Shaping a minibinder for pyridoxamine 5'-phosphate oxidase

The surface of pyridoxamine 5'-phosphate oxidase from Actinopolymorpha cephalotaxi mixes greasy side chains with charged and polar groups. A binder must cover the former while repaying the latter for any water it displaces. All structures and outcomes here are computed, and none comes from an assay.

Target: MFDAVKLTPLELAECLHLLGSTQIGRFVFQDRMLLNAHPVHYVLDGASVVFRTEHGAKFRAASQRTVVVFEVDDINADTGVGWSVLVRGPAELVTQPYEIGLVAEALPRQWAYDEPTDFVRVPLDVVQGRRYNGHLQTPRGRRRQRAAAGRGPTLEWPRLTPD

Starting binder, 64 residues: MWRELSRELQRLIRRVGRDGRRAERLARQIRRRLRRDGIDPYIAEIAEIAIARAERVLRRRRRR

Predicted structure:
Amino acid sequence: MFDAVKLTPLELAECLHLLGSTQIGRFVFQDRMLLNAHPVHYVLDGASVVFRTEHGAKFRAASQRTVVVFEVDDINADTGVGWSVLVRGPAELVTQPYEIGLVAEALPRQWAYDEPTDFVRVPLDVVQGRRYNGHLQTPRGRRRQRAAAGRGPTLEWPRLTPD
Amino acid sequence: MWRELSRELQRLIRRVGRDGRRAERLARQIRRRLRRDGIDPYIAEIAEIAIARAERVLRRRRRR
Repeated sequence: MFDAVKLTPLELAECLHLLGSTQIGRFVFQDRMLLNAHPVHYVLDGASVVFRTEHGAKFRAASQRTVVVFEVDDINADTGVGWSVLVRGPAELVTQPYEIGLVAEALPRQWAYDEPTDFVRVPLDVVQGRRYNGHLQTPRGRRRQRAAAGRGPTLEWPRLTPD
Repeated sequence: MWRELSRELQRLIRRVGRDGRRAERLARQIRRRLRRDGIDPYIAEIAEIAIARAERVLRRRRRR
């Protein structure tokens, strides 16, 4: 039996890379004295995470500039290997027409059957991340760990722009 | 350091619709800083995404 899963902090650059690598996060906010957590389809817009919303609790939180948490993770349930990233900042409505045009180009309507009309952003003011280094869940002497194909197993990330 | 860069990028995006000339100057200043200050290459690439989007808006407004 092995001891606890090791957690290590992620560097900022890795947090930002991971936020840009996936599409689903959790918008965690308070509305009417209740804590809420809603999954959202988001895009990383350089300086913020951005997602579509209909009117309701998420819209109210953003209209009031409530400080929120945005959380993203990808953890393999069998191995305990993965990562999580938290963003903290005020939620904001995207209200200017030219900003709406920018975010609409970046964020397709893959999740809506209804017509969402608003966009919310959470600025990347406070970004924190953790790497989950895994744990053994099988008897010692046999390790059933699938290697992550095509992922960057090193600590260094490749450049995004081709050279 | 990221907080300052993030705030400048947000300012750029908000300014692009109000004052295109100032937005162009700000975009050039941010890029110059990214090259000069030895910013982590991946962080610089993320900043470039925001800058490129702002510049796309500027080009559209000029062409009509």

This is the first working design, and it has no reliably modelled position on the target. Replacements are always in the binder.

Problem: Arginine 64, at the binder's tip, has no established contacts. Is changing it to glutamine a predicted upgrade?

Solution: No, it's a sideways move, and is not kept. The binder remains unplaced.

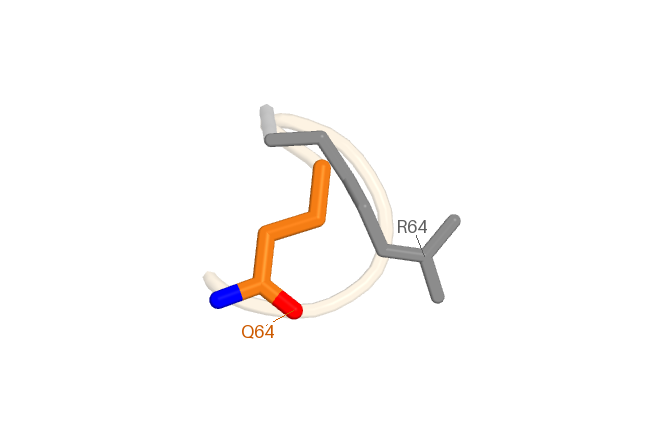
Arginine 64 to glutamine, with no target residue near enough to draw; close-ups show old side chains gray, new ones orange and target residues blue. Dashes in these pictures mark polar contacts in a single prediction; only those that persist from model to model count as bonds in the text.

Problem: What are serine 6 to glutamate, isoleucine 43 to tyrosine and glutamate 45 to histidine, all without known partners, likely to do to binding?

Solution: Likely diminish it. No dependable pose emerges to explain why.

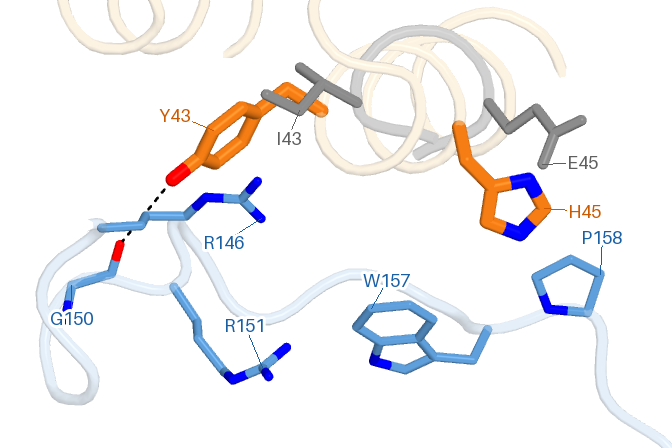
Isoleucine 43 to tyrosine and glutamate 45 to histidine, with target Arg146, Arg151 and Trp157.

Problem: Isoleucine 46, in the third helix, also lacks defined contacts. Does changing it to leucine leave predicted affinity intact?

Solution: Yes, it is about the same. The binder still finds no clear position, and the working design stands.

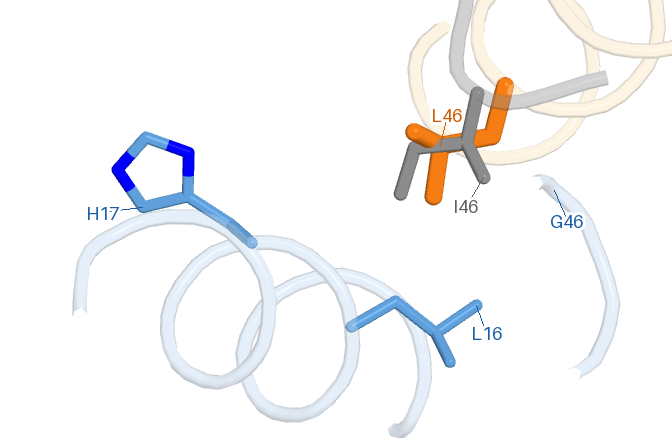
Isoleucine 46 to leucine, with target Leu16, His17 and Gly46.

Problem: Should tryptophan 2 to isoleucine, aspartate 40 to phenylalanine and isoleucine 43 to leucine, again at positions without known partners, be avoided?

Solution: As a set, yes: predicted binding drops. There are no trustworthy contacts to suggest a cause.

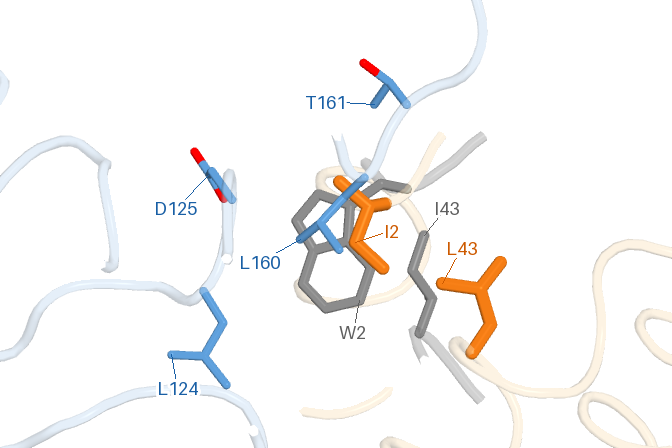
Tryptophan 2 to isoleucine and isoleucine 43 to leucine, with target Leu124, Asp125 and Leu160.

Problem: How do isoleucine 46 to phenylalanine and arginine 61 to leucine, neither starting with defined contacts, change predicted affinity?

Solution: They probably raise it, and both enter the working design. The binder now settles, with Phe46 against target Leu16 and Ala47, while Leu61 makes no lasting contact. The ring plausibly anchors a greasy patch, though this design cannot separate the two replacements.

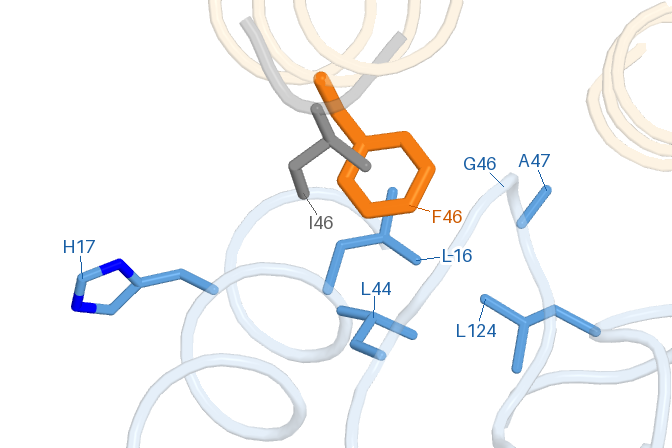
Isoleucine 46 to phenylalanine, with target Leu16, Leu44 and Ala47.

Problem: Serine 6, in the first helix, grazes target Ala47, Leu124 and Asp125. Is changing it to aspartate a predicted upgrade?

Solution: No, it's a steep downgrade, and the pose becomes unreliable. A negative charge may be repelled by Asp125, or be costly to bury.

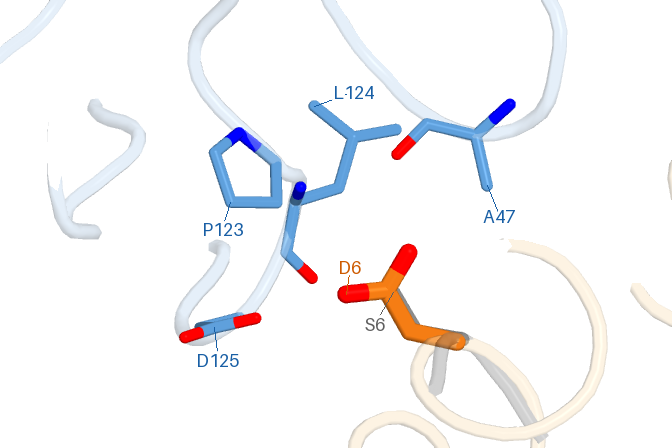
Serine 6 to aspartate, with target Ala47, Leu124 and Asp125.

Problem: Binder Ser6 makes those light contacts, and Ile43 rests on target Leu12 and Ala13. What are serine 6 to alanine and isoleucine 43 to asparagine likely to do to binding?

Solution: Likely diminish it greatly, leaving no clear pose. A polar amide should suit that greasy patch poorly, but losing the serine hydroxyl could also matter.

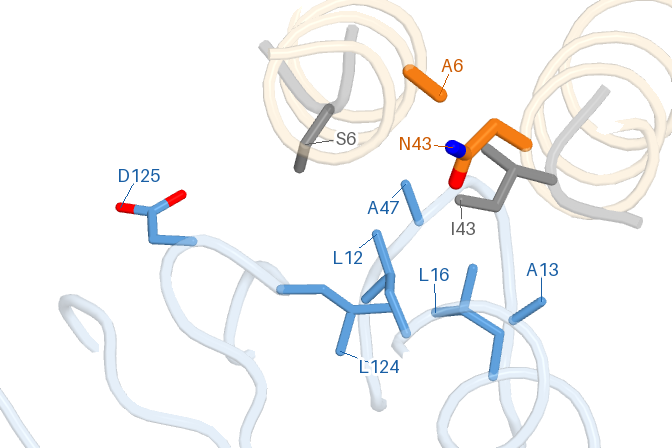
Serine 6 to alanine and isoleucine 43 to asparagine, with target Leu12, Ala13 and Leu124.

Problem: Isoleucine 13 brushes target Gly46, Tyr98, Glu99 and Arg121. Does changing it to leucine leave predicted affinity intact?

Solution: Yes, roughly, and isoleucine stays. Leucine packs against Gly46 and its backbone hydrogen-bonds to Tyr98, but binder Arg53 loses a hydrogen bond to the target's Leu102 backbone. The changes may cancel.

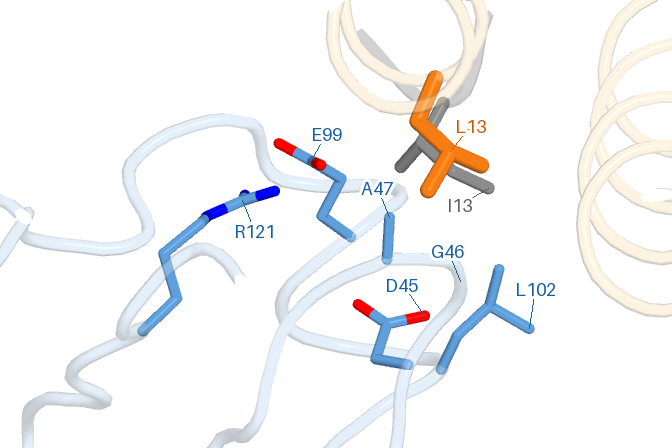
Isoleucine 13 to leucine, with target Gly46, Glu99 and Arg121.

Problem: Besides those Ile13 contacts, binder Arg18 skims target Gln96 and Tyr98, and Asp40 skims Ala13. Should isoleucine 13 to glutamine, arginine 18 to tyrosine and aspartate 40 to tryptophan be avoided?

Solution: Together, yes: predicted binding drops sharply and the pose dissolves. Such faint original contacts do not identify a culprit.

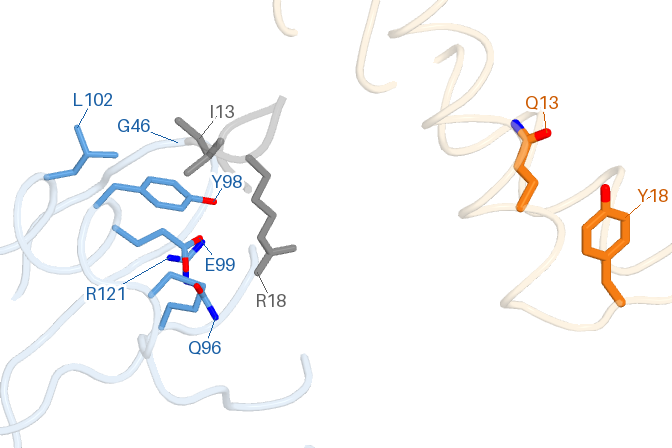
Isoleucine 13 to glutamine and arginine 18 to tyrosine, with target Gln96, Tyr98 and Glu99.

Problem: Binder Ser6 lies by target Ala47, Leu124 and Asp125, and Asp40 by Ala13. How do serine 6 to phenylalanine and aspartate 40 to glutamate change predicted affinity?

Solution: They probably lower it, and placement becomes uncertain. The ring may crowd the serine's space, although the glutamate may contribute.

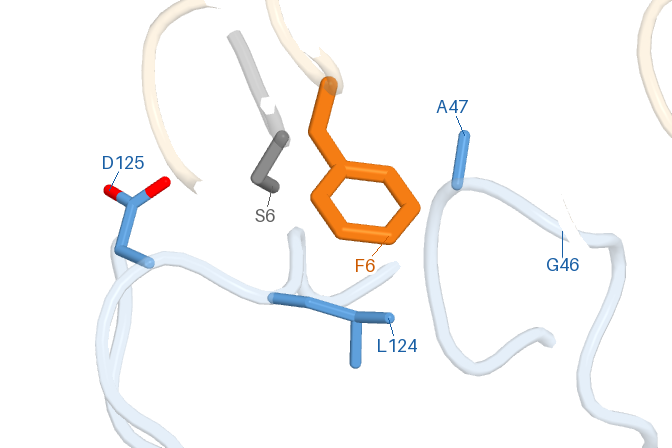
Serine 6 to phenylalanine, with target Ala47, Leu124 and Asp125.

Problem: Arginine 53 packs against target Asp45, forms a salt bridge with it and hydrogen-bonds to the Leu102 backbone. Is changing it to methionine a predicted upgrade?

Solution: No, it's a major downgrade, with no reliable pose. Methionine is long but can supply neither polar interaction, which probably explains the loss.

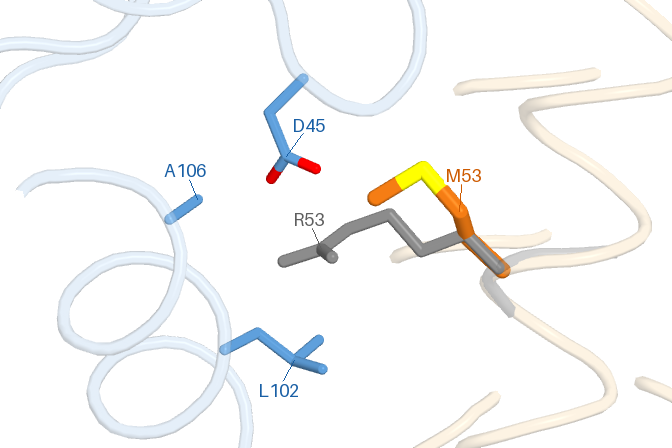
Arginine 53 to methionine, with target Asp45 and Leu102.

Problem: Binder Gly17 only just reaches target Tyr98, while Arg53 holds Asp45 and Leu102. What are glycine 17 to aspartate and arginine 53 to isoleucine likely to do to binding?

Solution: Likely diminish it severely, and the binder is again unplaced. Losing the arginine could suffice, as with methionine, so the aspartate's effect is unknown.

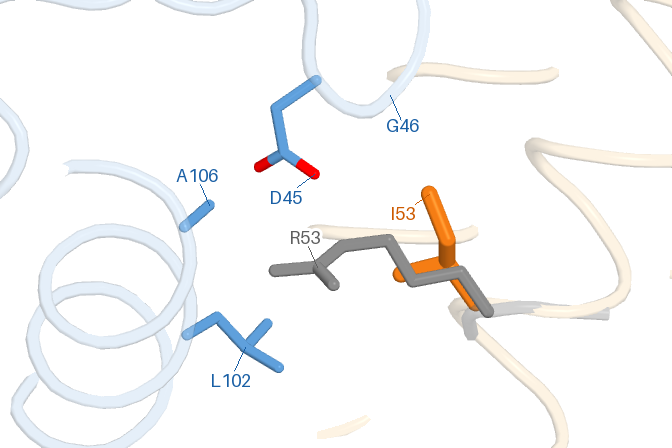
Arginine 53 to isoleucine, with target Asp45 and Leu102.

Problem: Valine 57, in the third helix, leans on target Leu102. Does changing it to glycine leave predicted affinity intact?

Solution: No, predicted affinity rises greatly, and Gly57 joins the working design. It only grazes Tyr98 and Leu102, and binder Arg53 loses its bond to Leu102. However, binder Ile13 now packs against Glu99, and the backbones of Ile13 and Arg14 hydrogen-bond to target Tyr98 and Gln96, respectively. Glycine usually weakens helices, but removing bulk here may let the first helix seat better.

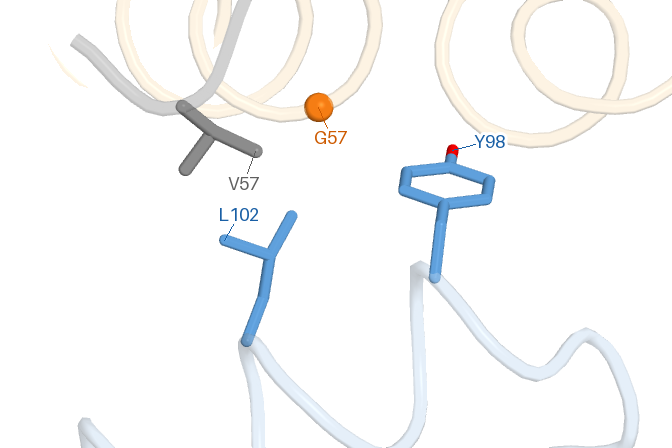
Valine 57 to glycine, with target Tyr98 and Leu102.

Problem: Binder Arg3 lies against target Val126, and Leu9 against Ala47. Should arginine 3 to leucine and leucine 9 to glutamate be avoided?

Solution: As a pair, yes: predicted binding falls steeply and no firm pose survives. Pressing a charge against Ala47 is a plausible cause, but neither replacement is tried alone.

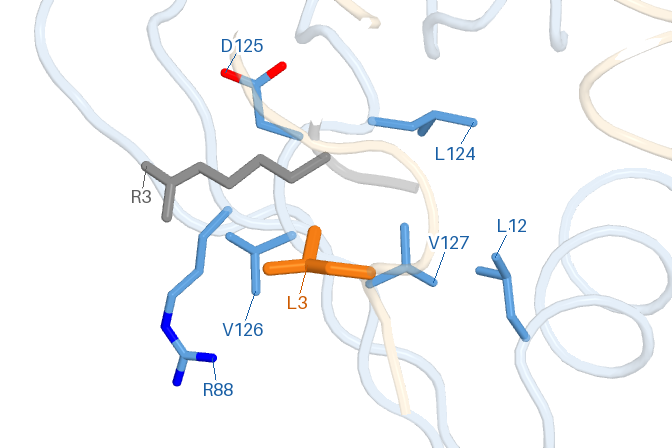
Arginine 3 to leucine, with target Leu124, Asp125 and Val126.

Problem: Binder Gln10 hydrogen-bonds to target Ser48 and the Gly46 and Ala47 backbones, and touches Pro123. Binder Tyr42 covers Ala13 and His17, and Ala50 meets Gly46. How do glutamine 10 to asparagine, tyrosine 42 to glycine and alanine 50 to glutamine change predicted affinity?

Solution: They probably raise it, and all three are kept. Asn10 packs against Ala47 and hydrogen-bonds to its backbone, Ser48 and Arg121. Gln50 takes over the Gly46 backbone bond, while Gly42 scarcely reaches Ala13.

Elsewhere, binder Trp2 gains contact with Ala47 and Ile13 with Asp45. The backbone bond to Tyr98 passes from Ile13 to Arg14, which loses its Gln96 bond and a salt bridge with target Glu92. Two amides may satisfy the target's loop better than one, but credit belongs to the set.

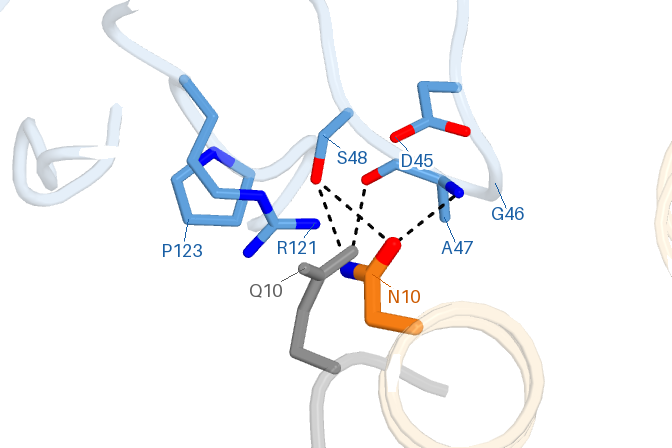
Glutamine 10 to asparagine, with target Ala47, Ser48 and Arg121.

Problem: Phenylalanine 46 now spans target Leu16, Leu44 and Ala47. Is changing it to isoleucine a predicted upgrade?

Solution: No, it's a downgrade. Isoleucine retains only Leu16, and binder Arg53 loses a hydrogen bond to the Leu44 backbone. The ring's reach appears to matter, consistent with leucine offering no gain earlier.

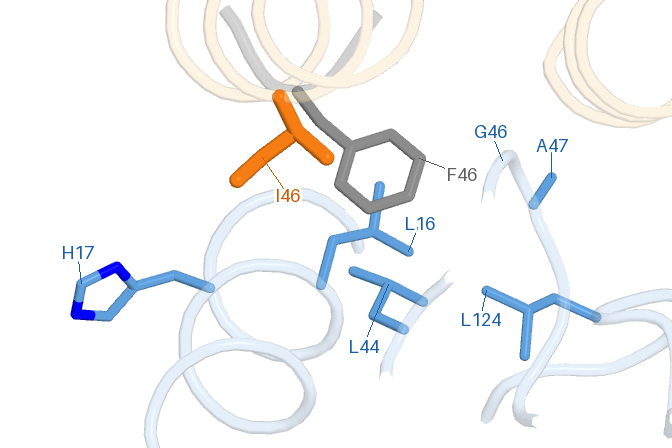
Phenylalanine 46 to isoleucine, with target Leu16, Leu44 and Ala47.

The best design carries Asn10, Gly42, Phe46, Gln50, Gly57 and Leu61: MWRELSRELNRLIRRVGRDGRRAERLARQIRRRLRRDGIDPGIAEFAEIQIARAERGLRRLRRR

It is predicted to bind far better than the start, with a confidently modelled interface.

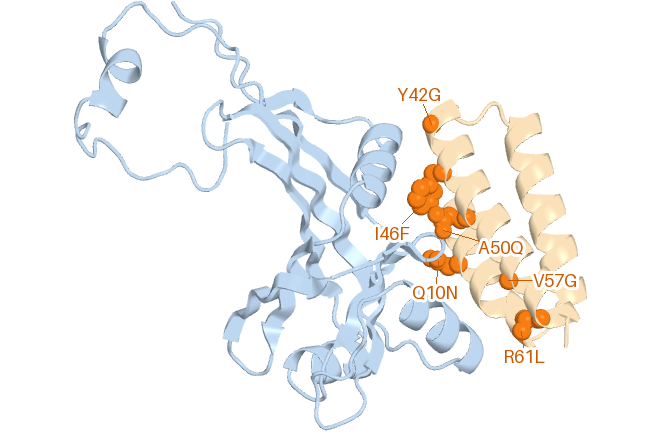
The final complex, target pale blue and binder pale orange, with side chains that differ from the start as orange spheres.

The predictions favor greasy side chains over target Leu12, Ala13, Leu16, Leu44 and Ala47: phenylalanine at binder position 46, supported by Trp2, Leu9 and Ile43. At the target's Gly46 and Ala47 backbones they favor hydrogen-bonding amides, here Asn10 and Gln50, though these arrive in a set. Target acids are met by arginines, Arg53 at Asp45 and, untested by replacement, Arg60 at Glu105. Position 13 accepts isoleucine or leucine, and position 57 does better with glycine than valine.

The predictions argue against aspartate at binder position 6, an uncharged greasy residue at 53 and isoleucine at 46. Less certainly, because they come with other replacements, they disfavor bulk at 6, negative charge at 9 and a polar side chain at 43.